# Side-chain swaps in an antibody Fv against a halobacterial output domain

The target was a halobacterial output domain-containing protein.

Target sequence: MSSTARDRPQSAHVFVRTEHESLSDTVVRAVSTASGLAATPSSDADLSLDPLYTVIDPDALDTMFAGGAGAGTVTFDYHGYTVTAHGSGRVVLDA

Starting Fv, with each chain numbered sequentially: VH: EVQLVESGGGLVKPGGSLKLSCTASGFTFSDHSMSWVRQTPEKRLEWVAFIFPNVEGEYYPDTVKGRFTISRDNAENTLYLQMSSLKSEDTAIYYCARGKGGDFDYWGLGTTLTVSS VL: DIQMTQSPSSLSASLGGRVTITCKASQDIINRLAWYQHKPGKGPRLLIHYASKLEPGIPSRFSGSGSGRDYSFSISNLEPEDVATYYCLQRENGYSFGAGTKLELK

The two are predicted to dock like this:
């Protein structure tokens, strides 16, 4: 049975927003990393994620969590993960 | 046609509570984030609450956090704002606003809350 | 918190004329800015989103421009129905409105 170049690592449940990344970008990167699906379609990608907007408004997510307005958490399902995004910039995935 | 109709405004004493409603029609309510935005007597606009359409996620500015609760009933196409511990500075016209890409593309006519001794 | 400084607070102009309203943000908002028109007894109306993009059904005599912290909104060929108060709104970090600009005709 084949394995991909990257199975879901045991320590990959928590991702943190980088300085130049929006929270919605962090969510996409987290789920891309955990699932092995490409963040966007490309000629080199096997399969890619459904667009984030199919499950949550990424502009609203970024506006609400950009550092002060209504900070807290939001939880939603995306590609079989329960995603919890935190106002701190942490993204937690549960399978 | 998109319609948003707010109701439930009135006169309340400081420390009191009041629940506003907004009935939506002319669009698929459960597809849209919703907000409450208020206009003060000084004609300033202030965002006061946001809710996602189908997920747990409600957000507030510090000025109302802990006192206001936004909620929605997608089966009844209705948005709510529960307000408690009301202060005189909460006096305003409260608008229900539909979200689109982070902006507010449709608004109701508003309902007036007056908080006065 | 992002502060929006909107100027002027009021202005008066002639029919057929042109006006320009500005909003300055306390930090870069990367074009995450909208312009609204508000008339008494009605809800605000979205005119422009993402700094410069006209909403469907809005006349092309309304325009927006800017980047970074500095944004402008203009109305050309002023008509009587343009009498209103205009607000900018940033959505980069929460929501903050400018204080508004009341437009009157001479």
């Amino acid at each position: 049975m084949s394995s991909t170049a990257r199975d879901r690592p045991q320590s990959a449940h928590v991702f943190v927003r980088t300085e130049h990344e929006s929270l919605s970008d962090t969510v996409v990167r987290a789920v891309s990393t955990a699932s092995g699906l490409a963040a966007t379609p490309s000629s080199d990608a096997d399969l890619s994620l459904d667009p984030l907007y199919t499950v949550i408004d990424p502009d609203a997510l970024d506006t609400m969590f950009a550092g002060g307005a209504g900070a807290g958490t939001v939880t939603f399902d995306y590609h079989g993960y329960t995603v919890t995004a935190h106002g701190s910039g942490r993204v937690v995935l549960d399978a | 046609e998109v319609q948003l109709v707010e109701s439930g405004g009135g006169l309340v004493k400081p420390g009191g509570s009041l629940k506003l409603s907004c009935t939506a029609s002319g669009f698929t309510f459960s597809d849209h984030s919703m907000s409450w935005v208020r206009q003060t007597p000084e004609k300033r606009l202030e965002w006061v609450a946001f809710i996602f359409p189908n997920v747990e996620g409600e957000y507030y500015p510090d000025t109302v956090k802990g006192r206001f609760t936004i909620s929605r009933d997608n089966a009844e196409n209705t948005l709510y704002l529960q307000m408690s511990s009301l202060k005189s500075e909460d006096t305003a016209i409260y608008y229900c606003a539909r979200g689109k890409g982070g902006d507010f593309d449709y608004w109701g006519l508003g309902t007036t809350l007056t908080v006065s001794s | 918190d992002i502060q929006m400084t909107q100027s002027p607070s009021s202005l008066s102009a002639s029919l057929g004329g042109r006006v320009t309203i500005t909003c300055k943000a306390s930090q870069d908002i990367i074009n995450r800015l909208a312009w609204y028109q508000h008339k008494p007894g009605k809800g605000p109306r979205l005119l422009i989103h993402y700094a410069s993009k006209l909403e469907p059904g809005i006349p092309s005599r309304f325009s927006g421009s800017g980047s970074g912290r500095d944004y402008s909104f203009s109305i050309s060929n002023l008509e009587p129905e343009d009498v209103a108060t205009y607000y900018c709104l940033q959505r980069e970090n929460g929501y903050s409105f400018g204080a508004g600009t009341k437009l009157e005709l001479k």

All structures and effects on binding were computed predictions, and none was measured.

## CDR-L3 and CDR-H2 at the target helix

Adding light Arg91Asn to the binder was predicted to leave binding about the same. In the starting design, the first parent, this CDR-L3 arginine formed a salt bridge with target Asp59 and a backbone hydrogen bond to target Thr63, both in a helix. Asparagine kept the hydrogen bond but lost the charge pair.

Elsewhere, heavy Phe52 met target Met64, the heavy Gly102 backbone bonded to target Asp57, and light Arg32 bonded to the backbone of target Asp59. These gains may have offset the loss. The swap was not kept.

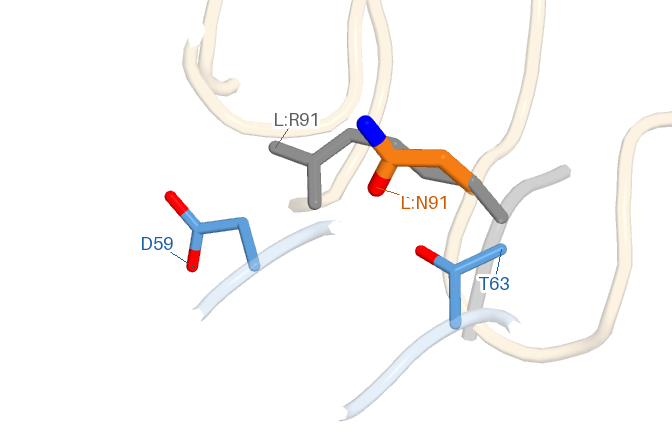
Light Arg91Asn beside target Asp59 and Thr63, with the old side chain in gray, the new one in orange and target residues in blue. These views use one predicted model apiece and draw its polar contacts as dashes; only those that persist from model to model count as bonds in the text.

Heavy Phe50Val was predicted to disfavor complex formation. In the parent, this CDR-H2 ring lay against target Ala60 and Met64, nonpolar residues one helical turn apart. The mutant could not be placed reliably on the target, so its contacts were unknown. Valine is hydrophobic too, but it was probably too short to cover the same surface. Heavy Phe50 was retained.

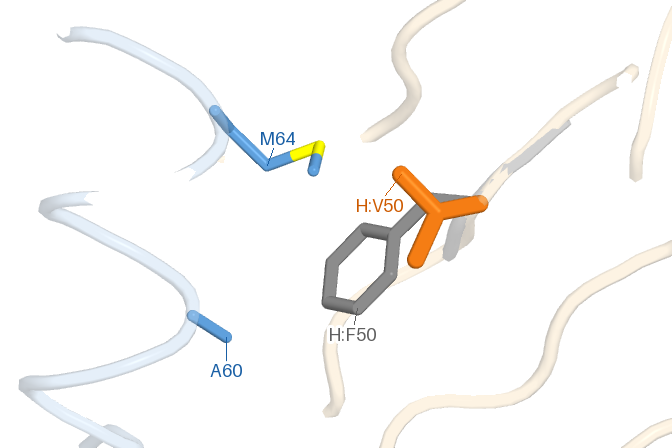
Heavy Phe50Val, laid onto the parent's pose, with target Ala60 and Met64.

## CDR-H3 at the target's aspartates

With heavy Gly101Arg on the binder, predicted binding rose above that of the parent. The CDR-H3 glycine had only grazed target Asp57 and Asp59. In the mutant, the backbones of heavy Arg101 and its neighbor Gly102 both formed hydrogen bonds to target Asp57, which sits in a loop just before the helix.

Because the new bonds came from the main chain, replacing a flexible glycine may have steadied CDR-H3 in a useful shape. A positive side chain would also suit this acidic patch. The mutant became the parent.

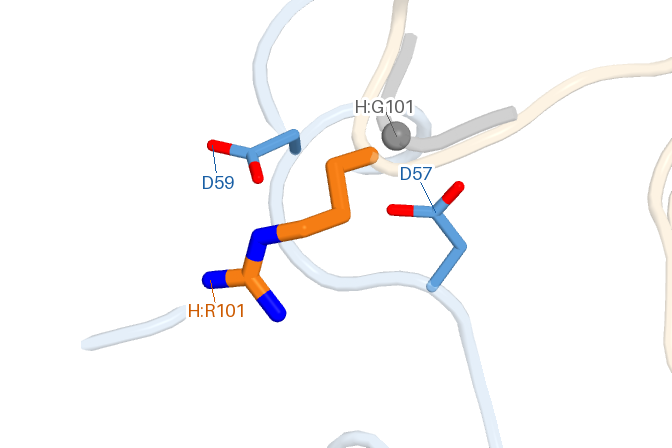
Heavy Gly101Arg with target Asp57 and Asp59.

The heavy Gly102Ala mutant was modelled to engage the target more strongly than the parent did. Alanine preserved the backbone hydrogen bond that glycine had made to target Asp57 and added packing against target Asp59 and Ala60. Its methyl group probably filled a small space against the helix without displacing the loop. The swap was carried forward alongside heavy Arg101.

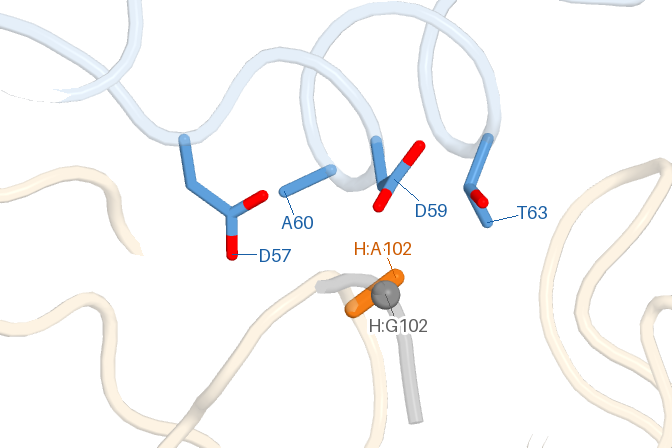
Heavy Gly102Ala with target Asp57, Asp59, Ala60 and Thr63.

## Heavy-chain loops around target Ala60

Relative to the parent, heavy Phe52Ile greatly weakened the predicted association. The CDR-H2 phenylalanine had touched target Ile56 in the loop, Ala60 in the helix and Val74 in a strand, bridging separate parts of the fold. No dependable binding arrangement emerged for the mutant. Isoleucine kept the nonpolar character, which suggested that the reach and flat face of the ring mattered. The swap was discarded.

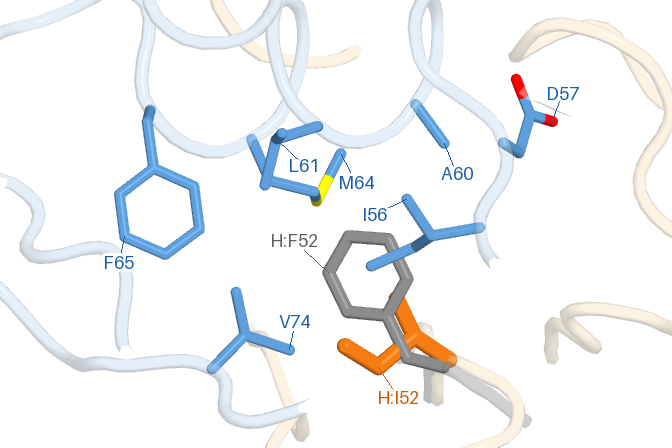
Heavy Phe52Ile, laid onto the parent's pose, among target residues including Ile56, Ala60 and Val74.

Heavy Ser33Asp probably made no real difference to predicted affinity. The CDR-H1 serine had no persistent contact with the target. Aspartate placed a negative charge near target Asp57, and heavy Ala102 lost its packing against target Ala60. Both changes looked unfavorable, so the contacts did not explain why the swap was tolerated. The parent stayed as it was.

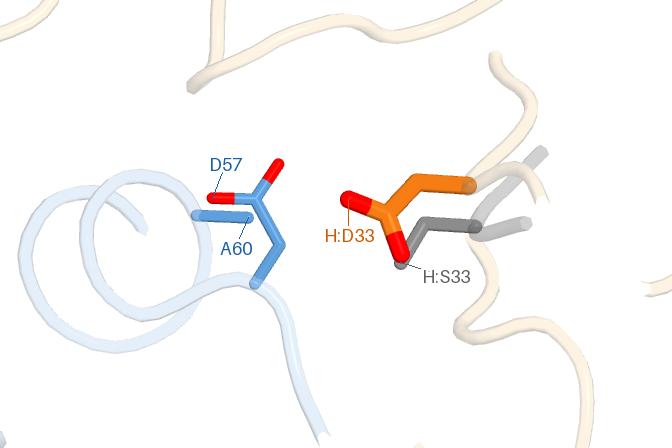
Heavy Ser33Asp with target Asp57 and Ala60.

Adding heavy Ala102Trp was predicted to make binding much weaker. Alanine had fitted against target Asp59 and Ala60 while its backbone bonded to target Asp57, whereas the tryptophan mutant could not be positioned with confidence. A space that accepted a methyl group probably had no room for an indole ring, so the earlier gain from alanine did not reflect a general preference for bulk. Heavy Ala102 was retained.

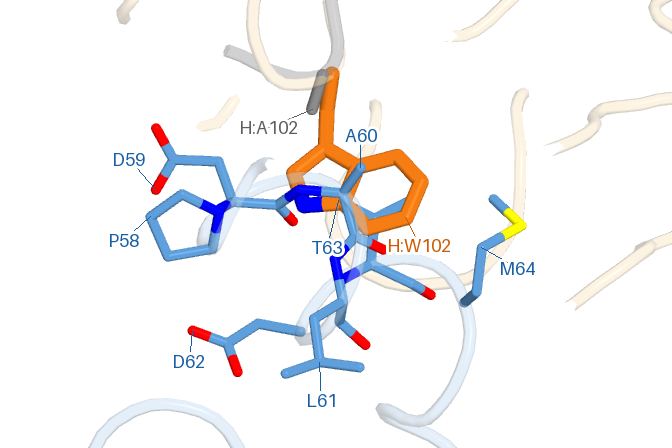
Heavy Ala102Trp, laid onto the parent's pose, with the target segment from Pro58 to Met64.

## CDR-H2 across the helix and strand

Heavy Tyr59Phe was computed to favor complex formation. Tyrosine had rested against target Met64 and Phe65, and phenylalanine held those contacts while also reaching target Val74. In the starting design, the tyrosine had formed a hydrogen bond to the backbone of target Thr73, but that bond was absent in the parent. Removing the hydroxyl therefore probably cost little and let the ring settle into nonpolar surroundings. This mutant became the parent.

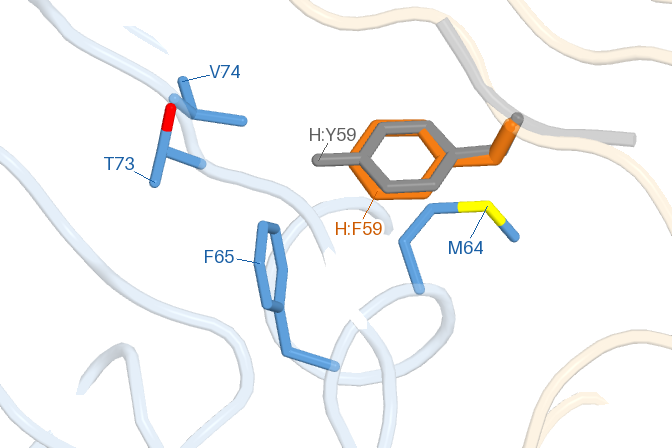
Heavy Tyr59Phe with target Met64, Phe65, Thr73 and Val74.

With heavy Gly57Lys on the binder, modelled binding went up against the parent. Glycine had made only glancing contact with target Thr73 and Val74. Lysine lay along both residues and target Phe65, and it formed a hydrogen bond to the backbone of target Ala71. Heavy Phe52 meanwhile lost its contact with target Val74.

Lysine carries a long hydrocarbon stem with a polar tip, which may have let it cover nonpolar surface and still reach the target's main chain. No salt bridge was seen for it. The swap was carried forward.

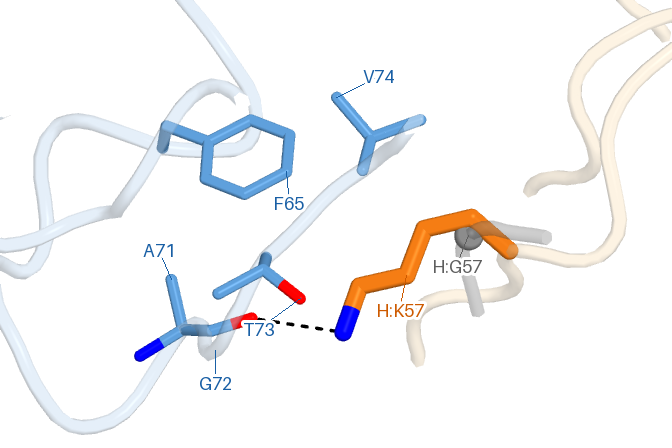
Heavy Gly57Lys with target Phe65 and the stretch from Ala71 to Val74.

The heavy Phe50Asp mutant was predicted to engage the target far less strongly than the parent did. It removed the ring that had covered target Ala60 and Met64, and it gave no trustworthy model of the complex. Aspartate is short, and its charge is costly to bury against nonpolar surface. That could explain a heavier setback than with valine, although the two swaps were made in different parents. Heavy Phe50 again stayed.

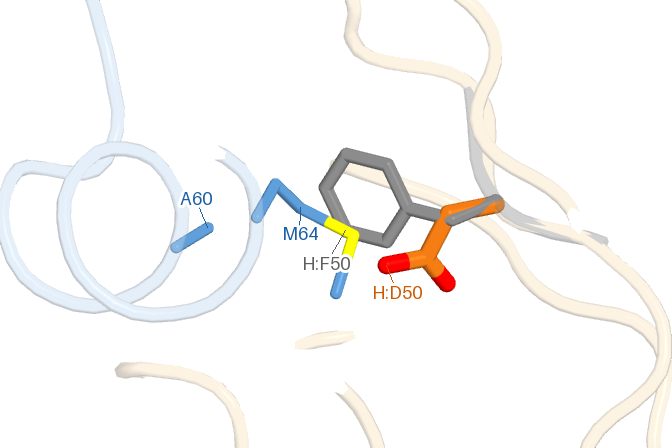
Heavy Phe50Asp, laid onto the parent's pose, with target Ala60 and Met64.

## Polar contacts flanking the hydrophobic patch

Relative to the current parent, light Arg91Asn weakened the computed association. As before, asparagine kept the backbone hydrogen bond to target Thr63 and gave up the salt bridge to target Asp59. This time packing against that aspartate was also lost, from both light residue 91 and heavy Arg101, and heavy Lys57 lost its contacts with target Phe65 and the Ala71 backbone.

Heavy Phe52 gained contacts with target Leu61 and Met64, and light Arg32 bonded to the target Asp59 backbone, but these apparently did not compensate. A once neutral swap may have become costly because it disturbed contacts acquired since. It was not kept.

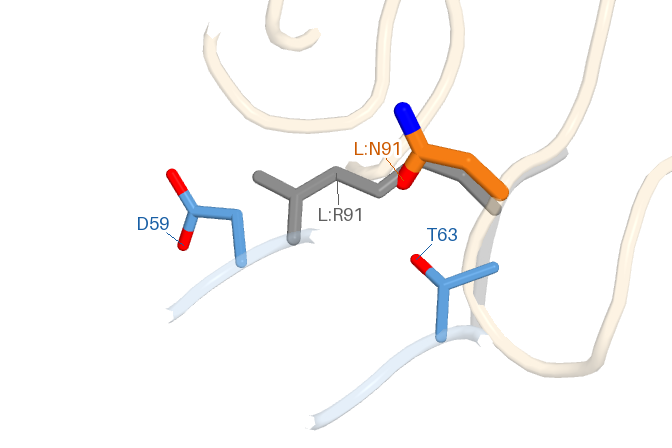
Light Arg91Asn with target Asp59 and Thr63.

Heavy Lys57Asn was assessed as a probable loss in predicted affinity. Asparagine still touched target Val74, but it lacked the lysine's packing against target Phe65 and Thr73 and its bond to the Ala71 backbone. Nearby, heavy Phe52 picked up target Met64 and Val74, heavy Asn54 bonded to the backbone of target Thr75, and heavy Val55 lost contact with target Val74. The shorter side chain probably could not span the site, and the parent kept its lysine.

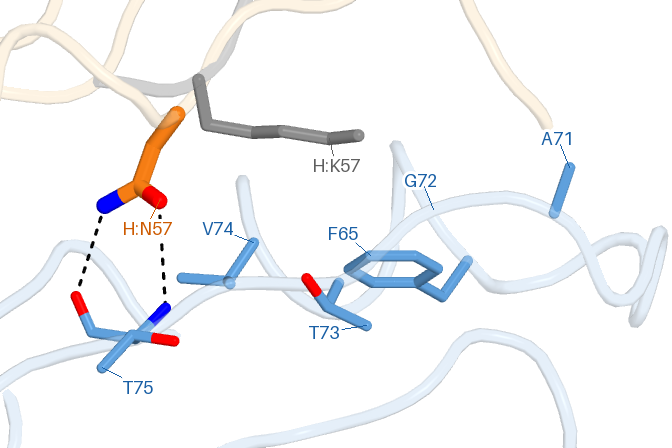
Heavy Lys57Asn with target Phe65 and the stretch from Ala71 to Thr75.

## The rim of the interface

Adding heavy Ser33Asp, heavy Asn54Arg, light Glu92Tyr and light Gly94Leu together was predicted to make binding tighter. In CDR-L3, light Leu94 preserved the glycine's main-chain hydrogen bond with the target Thr63 backbone and added packing against target Met64. Light Tyr92, like the glutamate before it, only skimmed target Asp62, Thr63 and Ala66. Heavy Arg54 in CDR-H2 brushed target Thr54, where asparagine had made no lasting contact, and heavy Asp33 again sat near the like charge of target Asp57.

Elsewhere, heavy Phe52 gained contact with target Phe65, heavy Arg101 lost a salt bridge it had been making with target Asp59, and heavy Ala102 lost its backbone bond to target Asp57. The leucine's nonpolar packing was a plausible contributor, but the gain could not be assigned to any one swap. Only heavy Ser33Asp had been tried alone, with little effect in an earlier parent. All four were carried forward.

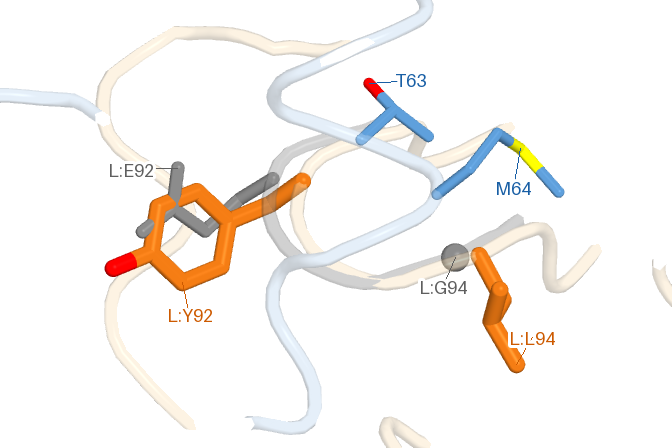
Light Gly94Leu and light Glu92Tyr with target Thr63 and Met64.

## The hydrophobic patch and its neighbors

Heavy Phe52Leu was predicted to disfavor complex formation. Phenylalanine had pressed against target Ile56, Ala60 and Phe65, whereas leucine made only marginal contact with target Ile56, Ala60 and Val74. Heavy Trp47 in the framework also lost target Met64, and heavy Lys57 lost target Phe65 and Thr73. Target Asp57 gained packing from heavy Asp33 and regained its bond from the heavy Ala102 backbone, which apparently fell short of the losses.

As with isoleucine, an aliphatic side chain seemed unable to stand in for the ring. The parent was unchanged.

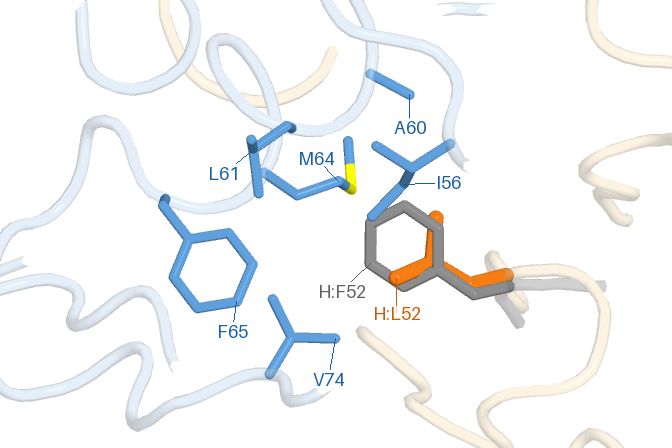
Heavy Phe52Leu among target residues including Ile56, Ala60, Phe65 and Val74.

With heavy Lys57Gly, heavy Phe59Tyr, light Arg91Asn and light Asn93Asp on the binder, predicted binding fell far below that of the parent. Heavy Gly57 retained none of the lysine's steady contacts. Light Asn91 kept the backbone bond to target Thr63 but lost the packing and salt bridge with target Asp59. Heavy Tyr59 held the ring contacts with target Met64, Phe65 and Ala71 and added a bond to the Ala71 backbone, while light Asp93 touched target Ala66 as asparagine had.

Packing was also lost between heavy Trp47 and target Met64, heavy Phe52 and target Phe65, and heavy Arg101 and target Asp59. In exchange, heavy Phe52 met target Met64, and light Arg32 bonded to target Thr63 and the Asp59 backbone. The earlier single swaps suggested that the changes at heavy 57, heavy 59 and light 91 could each have contributed, but their shares and the effect of light Asn93Asp were unresolved. None was kept.

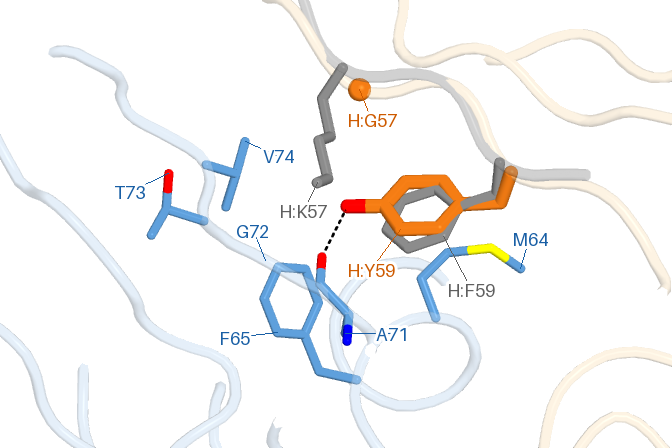
Heavy Phe59Tyr and heavy Lys57Gly with target Met64, Phe65 and the stretch from Ala71 to Val74.

## The whole interface

The best design carried heavy Ser33Asp, Asn54Arg, Gly57Lys, Tyr59Phe, Gly101Arg and Gly102Ala, with light Glu92Tyr and Gly94Leu. Its predicted binding was far better than that of the starting Fv, and its interface was modelled with confidence.

Final sequence: VH: EVQLVESGGGLVKPGGSLKLSCTASGFTFSDHDMSWVRQTPEKRLEWVAFIFPRVEKEFYPDTVKGRFTISRDNAENTLYLQMSSLKSEDTAIYYCARGKRADFDYWGLGTTLTVSS VL: DIQMTQSPSSLSASLGGRVTITCKASQDIINRLAWYQHKPGKGPRLLIHYASKLEPGIPSRFSGSGSGRDYSFSISNLEPEDVATYYCLQRYNLYSFGAGTKLELK

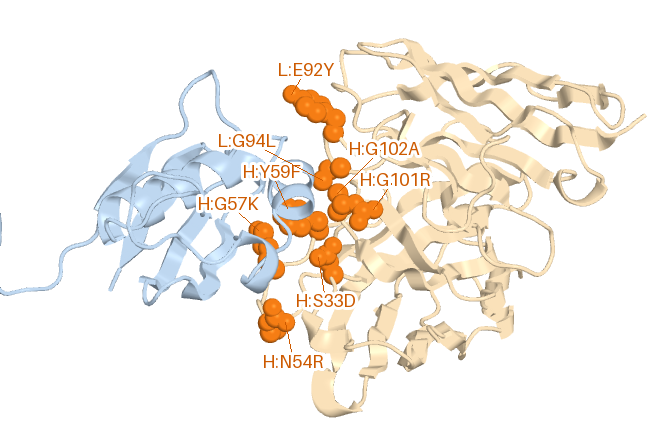
The whole final complex, with the target in pale blue, the binder in pale orange and side chains that differ from the start as orange spheres.

The predictions favored aromatic cover for the target's hydrophobic surface around Ile56, Ala60, Met64 and Phe65. Heavy Phe50, Phe52 and Phe59 supplied it, with phenylalanine preferred over tyrosine at heavy 59. Heavy Trp47, light Leu94 and light Tyr95 also surrounded target Met64, and heavy Val55 covered target Val74 and Phe76, although these four positions were not tested individually.

Around that core, the predictions favored a long side chain with a polar tip at heavy 57, where lysine crossed the target strand and reached the Ala71 backbone. Near target Asp57 and Asp59, they favored arginine at light 91 and heavy 101, and a small alanine at heavy 102. The target's Thr63 was held by backbone hydrogen bonds from light 91 and 94, which survived the side-chain changes tried there.

The predictions argued against smaller or charged replacements for heavy Phe50, aliphatic replacements for heavy Phe52, a bulky ring at heavy 102 and a shortened side chain at heavy 57. They also disfavored giving up light Arg91 and its salt bridge once the surrounding contacts had developed, so a swap that appears harmless in one parent is worth reassessing in the next.